# A helical minibinder against a peptidase S24/S26 domain

The binder covered a patch of strands and loops on its target, a peptidase S24/S26A/S26B/S26C domain-containing protein. Hydrophobic side chains lay among charged ones there, and the 69-residue binder met them with its third helix. All structures and binding effects described here were computed, not measured.

Target sequence: MLDSAASRVARGETVRFRPTGNSMVPLIRSRQLVTVAPVDKATLAVGDVVLARVAGTVYLHKVTAIAGERVQIGNNRGRINGWTSRDRIFGRCVEVDEAPFTNPGAR

Starting binder: MIRRLLRRIERLRPEVAGNEKFRREAYELYAEARRMIRNGATSYAVFQLKLQLKELPYEYRESRRRQRQ

The two are predicted to dock like this:
């Protein structure tokens, strides 16, 4: 669950999990293993993929804009989730496992 | 690593050269990768380059698909 992962990352844990869906293609494909680590909120930049709460929902989406303490979050398909505060950015993605595109014939 | 990414960028540049926007973006990725090889880079910076390298050809293919329709 993303809420549980967000709490763990906010406490300083690095977490790994497999998100589902296609909202972050081609950056993250459904069920690819991602690693999300704690982040110094002052270092956030546009293009970071973050675990963030926007209007009550936790997303693993990207930073699309930054204005002072406000951070805009959106998916990679053109949809904007909204603006949130840096305090609601719990961590950022630092790795995506590339293995899901292994040749199916290789079993 | 960065050298593998550089080779992927080198193959991509001629494929997108017919579109000024994507040509410029591919050059920027090429230049960034070369700088990383010369000066070193954090693992996070390399990860971000990988994400950008995934994004650019995807956007290019989508733009071509729309043009053909």
């Amino acid at each position: 669950m993303l809420d549980s992962a967000a709490s763990r990352v906010a406490r300083g844990e690095t977490v790994r999990f497999r998100p589902t869906g296609n909202s972050m293609v081609p950056l993250i494909r459904s069920r690819q293993l991602v690693t999300v680590a704690p982040v110094d909120k002052a270092t956030l930049a546009v293009g970071d993929v973050v675990l963030a709460r926007v209007a009550g929902t936790v997303y693993l989406h990207k930073v699309t804009a930054i204005a002072g303490e406000r951070v805009q979050i959106g998916n990679n398909r053109g949809r904007i989730n909204g603006w949130t505060s840096r305090d609601r950015i719990f961590g950022r993605c630092v790795e995506v496992d590339e293995a899901p595109f292994t040749n199916p014939g290789a079993r | 690593m960065i050298r593998r990414l550089l080779r992927r960028i080198e193959r991509l540049r001629p494929e997108v050269a017919g579109n000024e926007k994507f040509r410029r973006e591919a050059y920027e990725l090429y230049a960034e990768a070369r700088r990383m090889i010369r000066n070193g880079a954090t693992s996070y910076a390399v990860f971000q380059l990988k994400l950008q390298l995934k994004e650019l050809p995807y956007e290019y293919r989508e733009s071509r698909r729309r043009q053909r329709q």

On the strand side, binder Y44 hydrogen-bonded to target D48 and rested against R92 and V94. Binder F47 lay across target residues C93 to V96, and binder K50 formed a salt bridge with target E95.

Toward the loops, binder L51 touched target L27, binder E55 hydrogen-bonded to target N76, and binder Y58 covered target V25 and P26. Binder K54 lay against target P26 and L27, hydrogen-bonded to the L27 backbone and paired with E98.

Each trial mutated the parent sequence, meaning the best binder found up to that point.

## 1. E55Q

The E55Q variant was predicted to engage the target more strongly than the parent sequence did. Glutamine kept the hydrogen bond to target N76, while binder Y58 lost touch with target V25. A neutral amide may have suited this spot because it is cheaper to shield from water than a charged carboxylate. E55Q was carried forward.

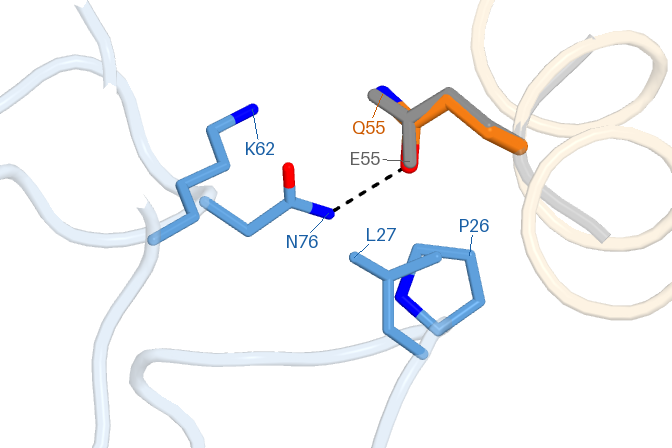
E55Q beside target P26, L27, K62 and N76, with the old side chain gray, the new one orange and target residues blue. Throughout, dashed lines are the polar contacts of just the one model drawn; the text follows the consensus of the predictions, so the two can differ.

## 2. F47Y + Q55L + Y58I

As I read the predictions, F47Y + Q55L + Y58I was a large loss for binding. No reliable bound arrangement emerged. The mutations added a hydroxyl to the ring lying on target C93 to V96, removed the amide bonded to target N76, and took an aromatic ring off target P26. Any of them could have been responsible, and none was kept.

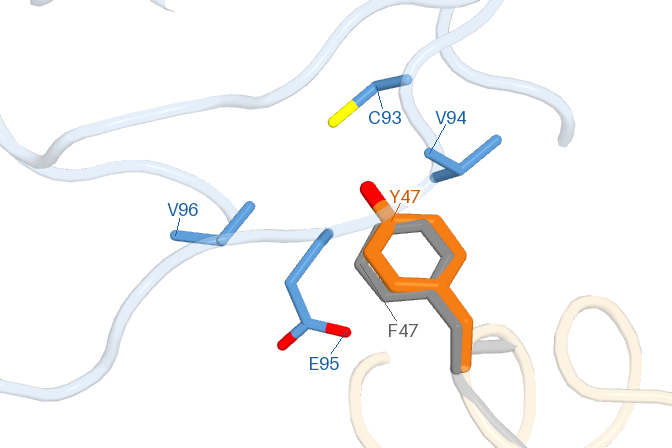
F47Y, overlaid on the earlier design's pose, with target C93, V94, E95 and V96.

## 3. F47I + L51F + Y58L

Relative to the parent sequence, F47I + L51F + Y58L made the predicted interaction far weaker. The binder could not be placed with confidence. Two rings became aliphatic, and the leucine against target L27 grew bulkier. All the new side chains were hydrophobic, which suggests that shape mattered too. The parent sequence stayed.

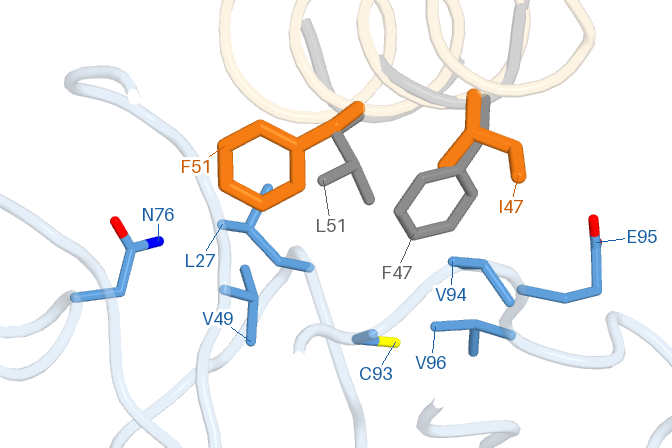
F47I and L51F, overlaid on the earlier design's pose, with target L27, V49, N76 and C93 to V96.

## 4. K50A + L51W + K54R

The K50A + L51W + K54R variant was predicted to engage the target far less strongly than the parent sequence did. Its position on the target was uncertain. Alanine could not preserve the salt bridge to target E95, tryptophan may have crowded target L27, and arginine reshaped the charged partner of target E98. These effects could not be separated, and the set was dropped.

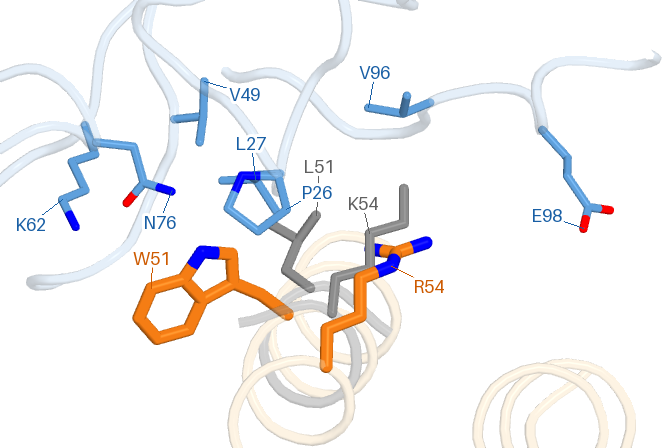
K54R and L51W near target P26, L27, V96 and E98.

## 5. S63Y

I took S63Y to be a non-event for predicted binding. Although it sat on the third helix, neither serine nor tyrosine made lasting contact with the target. Serine stayed.

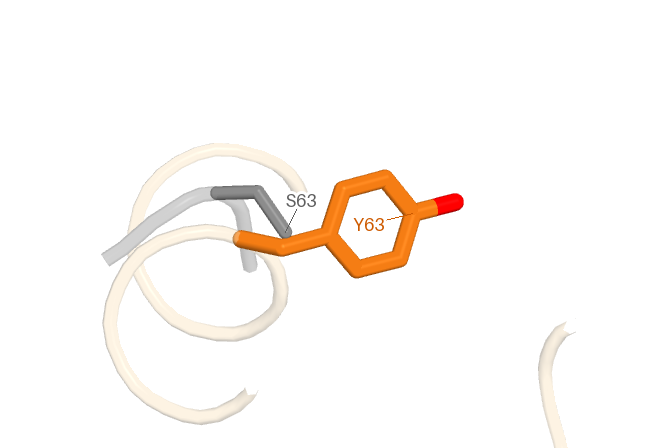
S63Y, with no target residue close enough to draw.

## 6. M1S + Q48R + E62Q

Compared with the parent sequence, M1S + Q48R + E62Q strengthened the modelled interaction. Binder Q48 had only grazed target G47 and D48. Arginine, longer and positively charged, lay against G47, formed a salt bridge with D48 and hydrogen-bonded to the backbone of target V46.

Binder positions 1 and 62 had no stable target contact before or after. Q48R was therefore the likeliest contributor, though it was not tested alone. All three mutations entered the parent sequence.

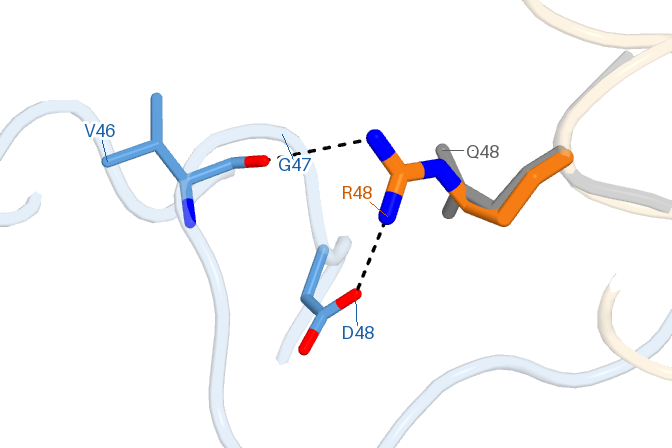
Q48R with target V46, G47 and D48.

## 7. R8K

The R8K variant was expected to engage the target about as strongly as the parent sequence did. Neither side chain at this first-helix position held a target contact. Binder K54 lost its hydrogen bond to the backbone of target L27, at no evident cost. The variant was not adopted.

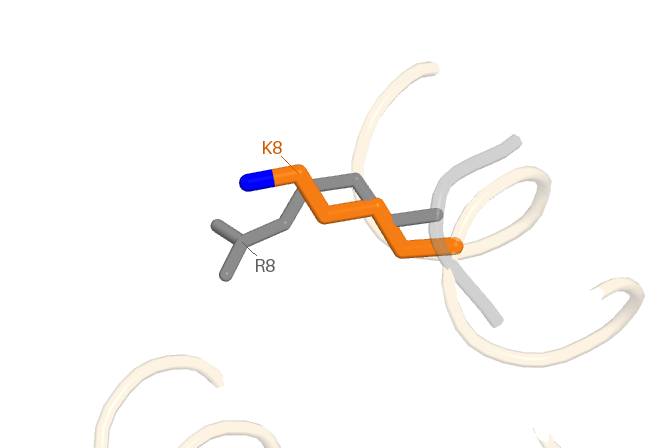
R8K, with no target residue within drawing range.

## 8. T42S + K54T + S63H

To my eye, T42S + K54T + S63H left predicted binding essentially unchanged. Binder positions 42 and 63 stayed clear of the target. Threonine at 54 still touched target P26 and L27 but gave up both the backbone hydrogen bond and the salt bridge to E98. Those polar links thus seemed dispensable, perhaps because water competed well for them. The parent sequence was retained.

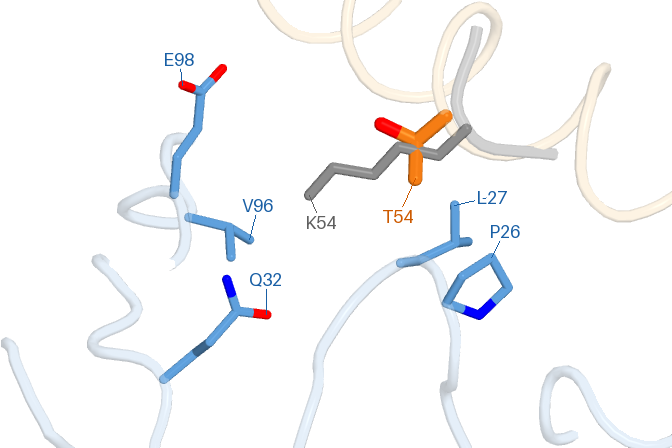
K54T among target P26, L27, Q32, V96 and E98.

## 9. L6Y + R8K + P57V

Against the parent sequence, L6Y + R8K + P57V gave a stronger predicted interaction. None of these positions engaged the target directly, before or after, but other contacts shifted. Binder Q55 settled against target P26 and binder Y58 regained target V25, while binder K54 stopped resting on P26 and L27.

Proline disrupts helical hydrogen bonding, so replacing it may have helped the third helix seat itself. R8K alone had made little difference, and L6Y could not be separated from P57V. All three were carried forward.

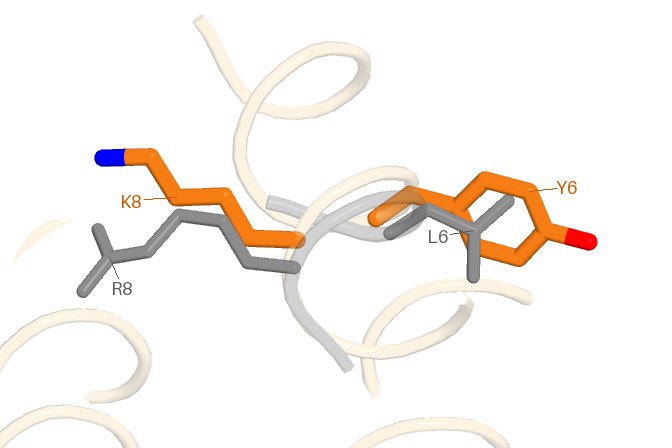
R8K and L6Y, with no target residue near enough to show.

## 10. E25I + Y27E + R61E

The E25I + Y27E + R61E variant matched the parent sequence in predicted binding, or nearly so. Two sites lay on the second helix and one on the third, all without persistent target contact. That probably explained why even a charge reversal was tolerated. None was kept.

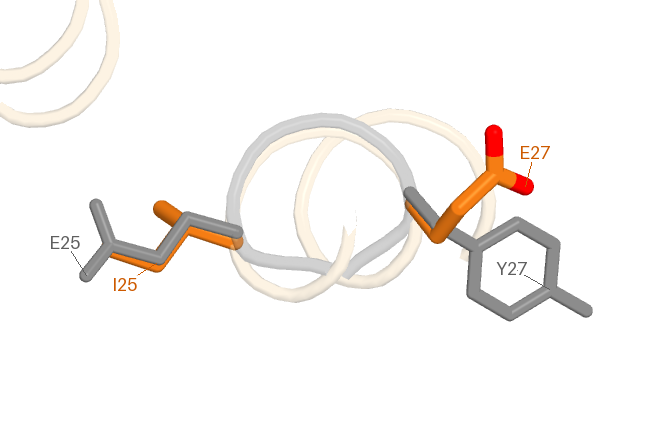
E25I and Y27E, with no target residue close enough to appear.

## 11. E10Q

By my reading, E10Q was neutral for computed binding. It removed a charge from the first helix, where neither side chain had a regular partner on the target. Glutamate stayed.

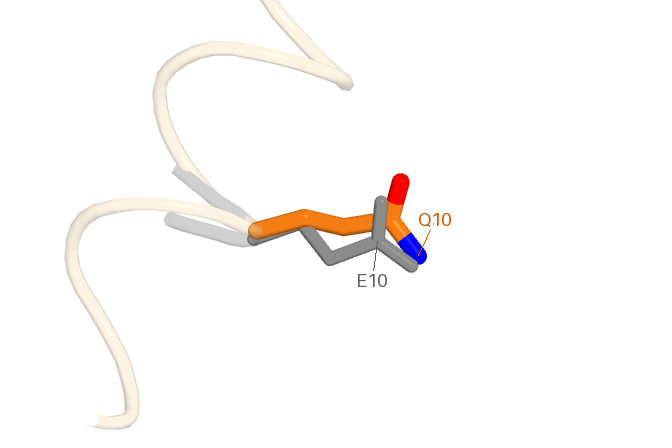
E10Q, with no target residue in drawing range.

## 12. F47W + R48S + K50A

Relative to the parent sequence, F47W + R48S + K50A greatly weakened the predicted interaction. No dependable binding mode was found. Tryptophan enlarged the ring facing target C93 to V96, and serine lacked the reach and charge that arginine had offered target V46, G47 and D48. Binder K50 by now only brushed target V96 and E98, making it the least likely cause. The set was discarded.

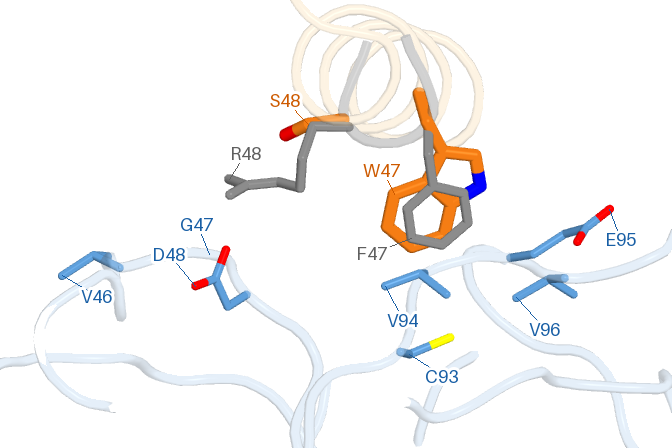
F47W and R48S with target V46 to D48 and C93 to V96.

## 13. R68A

The R68A variant was modelled as engaging the target about as well as the parent sequence did. Near the far end of the third helix, neither arginine nor alanine kept contact with the target. Arginine remained.

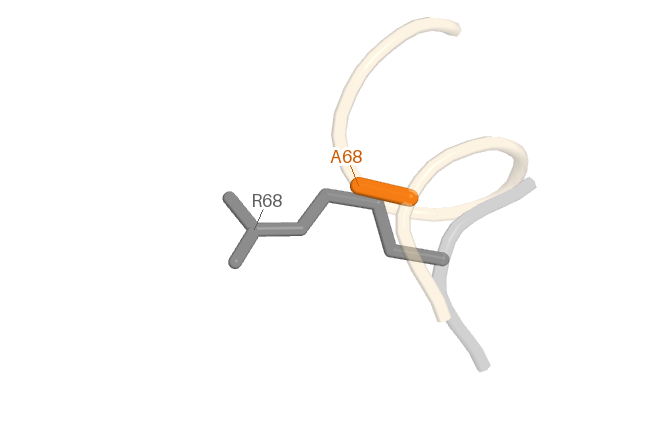
R68A, with no target residue near enough to draw.

## 14. Y44F

I read Y44F as a loss for predicted binding. The ring still lay on target R92 and V94, but without its hydroxyl it could not hydrogen-bond to D48. Binder R48 also shifted, leaving target V46 and G47 for the backbone of target T43 and approaching the like-charged R92. Binder Q55 slipped off target P26.

The hydroxyl therefore seemed to help organize the interface as well as supply a bond. Tyrosine was retained.

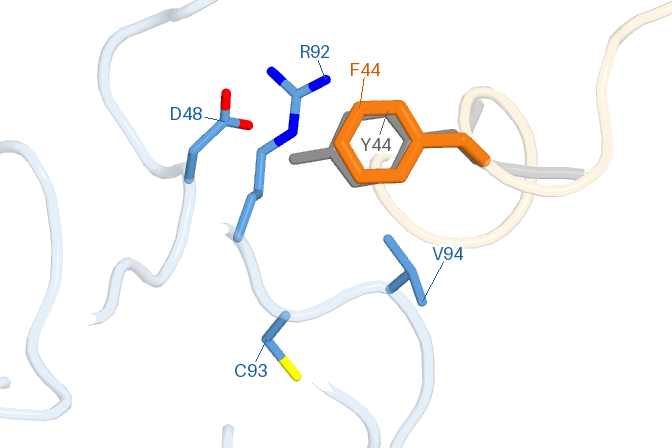
Y44F with target D48, R92, C93 and V94.

## 15. F47R

Compared with the parent sequence, F47R made the computed interaction much weaker. The binder no longer had a credible placement. Phenylalanine had covered the largely hydrophobic stretch from target C93 to V96, and a flexible, charged side chain was presumably a poor substitute, even with E95 nearby. As a lone mutation, this gave the clearest evidence for the importance of binder F47, which stayed.

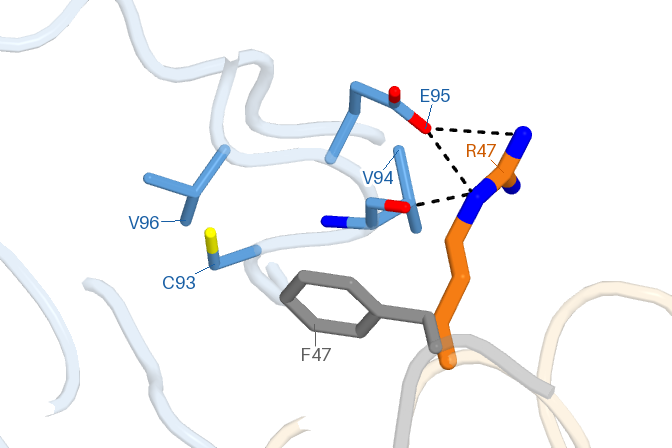
F47R against target C93, V94, E95 and V96.

## 16. R48K + L51M + Q55T

The R48K + L51M + Q55T variant was predicted to engage the target less strongly than the parent sequence did. Methionine preserved the contact with target L27. Lysine kept arginine's charge yet only grazed target D48, losing the salt bridge and the contacts with V46 and G47. The shorter threonine lost the hydrogen bond to target N76 and merely skimmed P26 and L27.

Binder positions 48 and 55 were the likelier causes, in unknown proportion. The parent sequence stood.

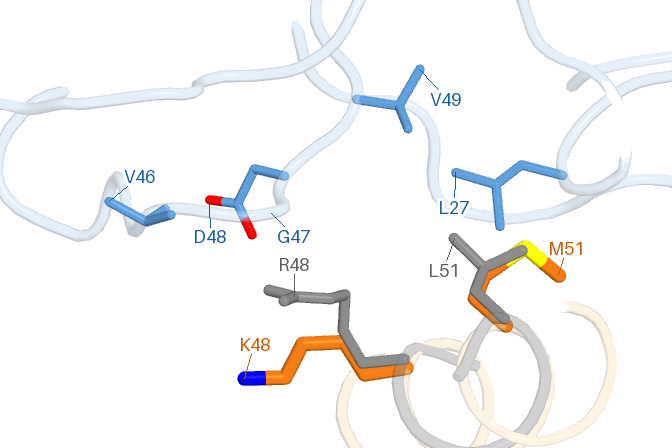
R48K and L51M with target L27 and V46 to V49.

## 17. F47L + K50F + K54L

As I saw it, F47L + K50F + K54L was a heavy loss for predicted binding. Leucine at 47 reached target C93 and V94 but not E95 or V96. Phenylalanine at 50 found no stable contact, and leucine at 54 lost the salt bridge to target E98 and hardly met P26 or L27.

Elsewhere, binder Y44 lost target D48 and V94, and binder R48 lost its bond to target V46. Binder R4 gained salt bridges to target E95 and D97, and binder K8 bonded to the backbone of target V96. This suggested a shifted binder whose new contacts did not compensate. The mutations were not kept.

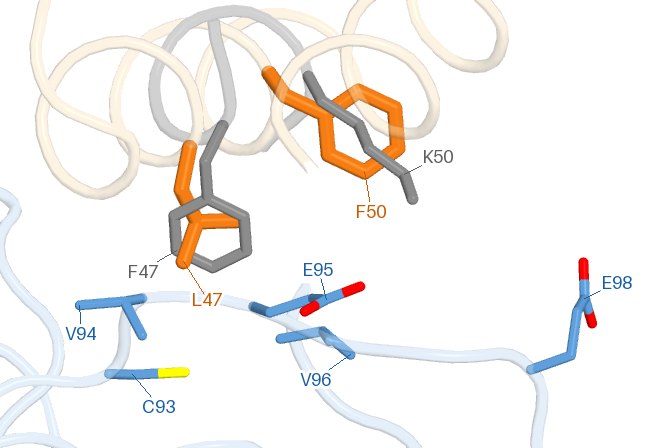
F47L and K50F with target C93 to V96 and E98.

## What this target wants from a binder

The best design came from trial 9 and carried M1S + L6Y + R8K + Q48R + E55Q + P57V + E62Q. It was predicted to bind far better than the starting binder, with a confidently modelled interface.

Final binder: SIRRLYRKIERLRPEVAGNEKFRREAYELYAEARRMIRNGATSYAVFRLKLQLKQLVYEYRQSRRRQRQ

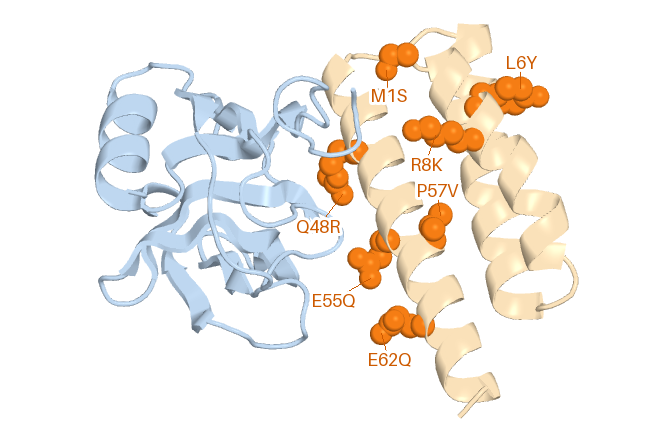
The whole final complex, with the target pale blue, the binder pale orange and side chains that differ from the start as orange spheres.

On the strand side, the predictions favored phenylalanine at binder position 47, spanning target C93 to V96. Every variant that replaced it fared far worse, although only arginine was tested alone. They also favored two partners for target D48: tyrosine at 44, with its hydroxyl intact, and arginine at 48, which also reached the V46 backbone.

Toward the loops, they favored a neutral amide at binder position 55 for target N76. Leucine at 51 on target L27 and tyrosine at 58 on target V25 and P26 completed the interface, though neither was mutated alone. Binder K54 paired with target E98, but threonine was tolerated there.

The predictions argued against replacing F47 or removing the Y44 hydroxyl and, less directly, against shortening residues 48 and 55 or putting bulky rings at 51. Mutations away from the interface mostly changed little, but a proline-free binding helix was part of one improved variant.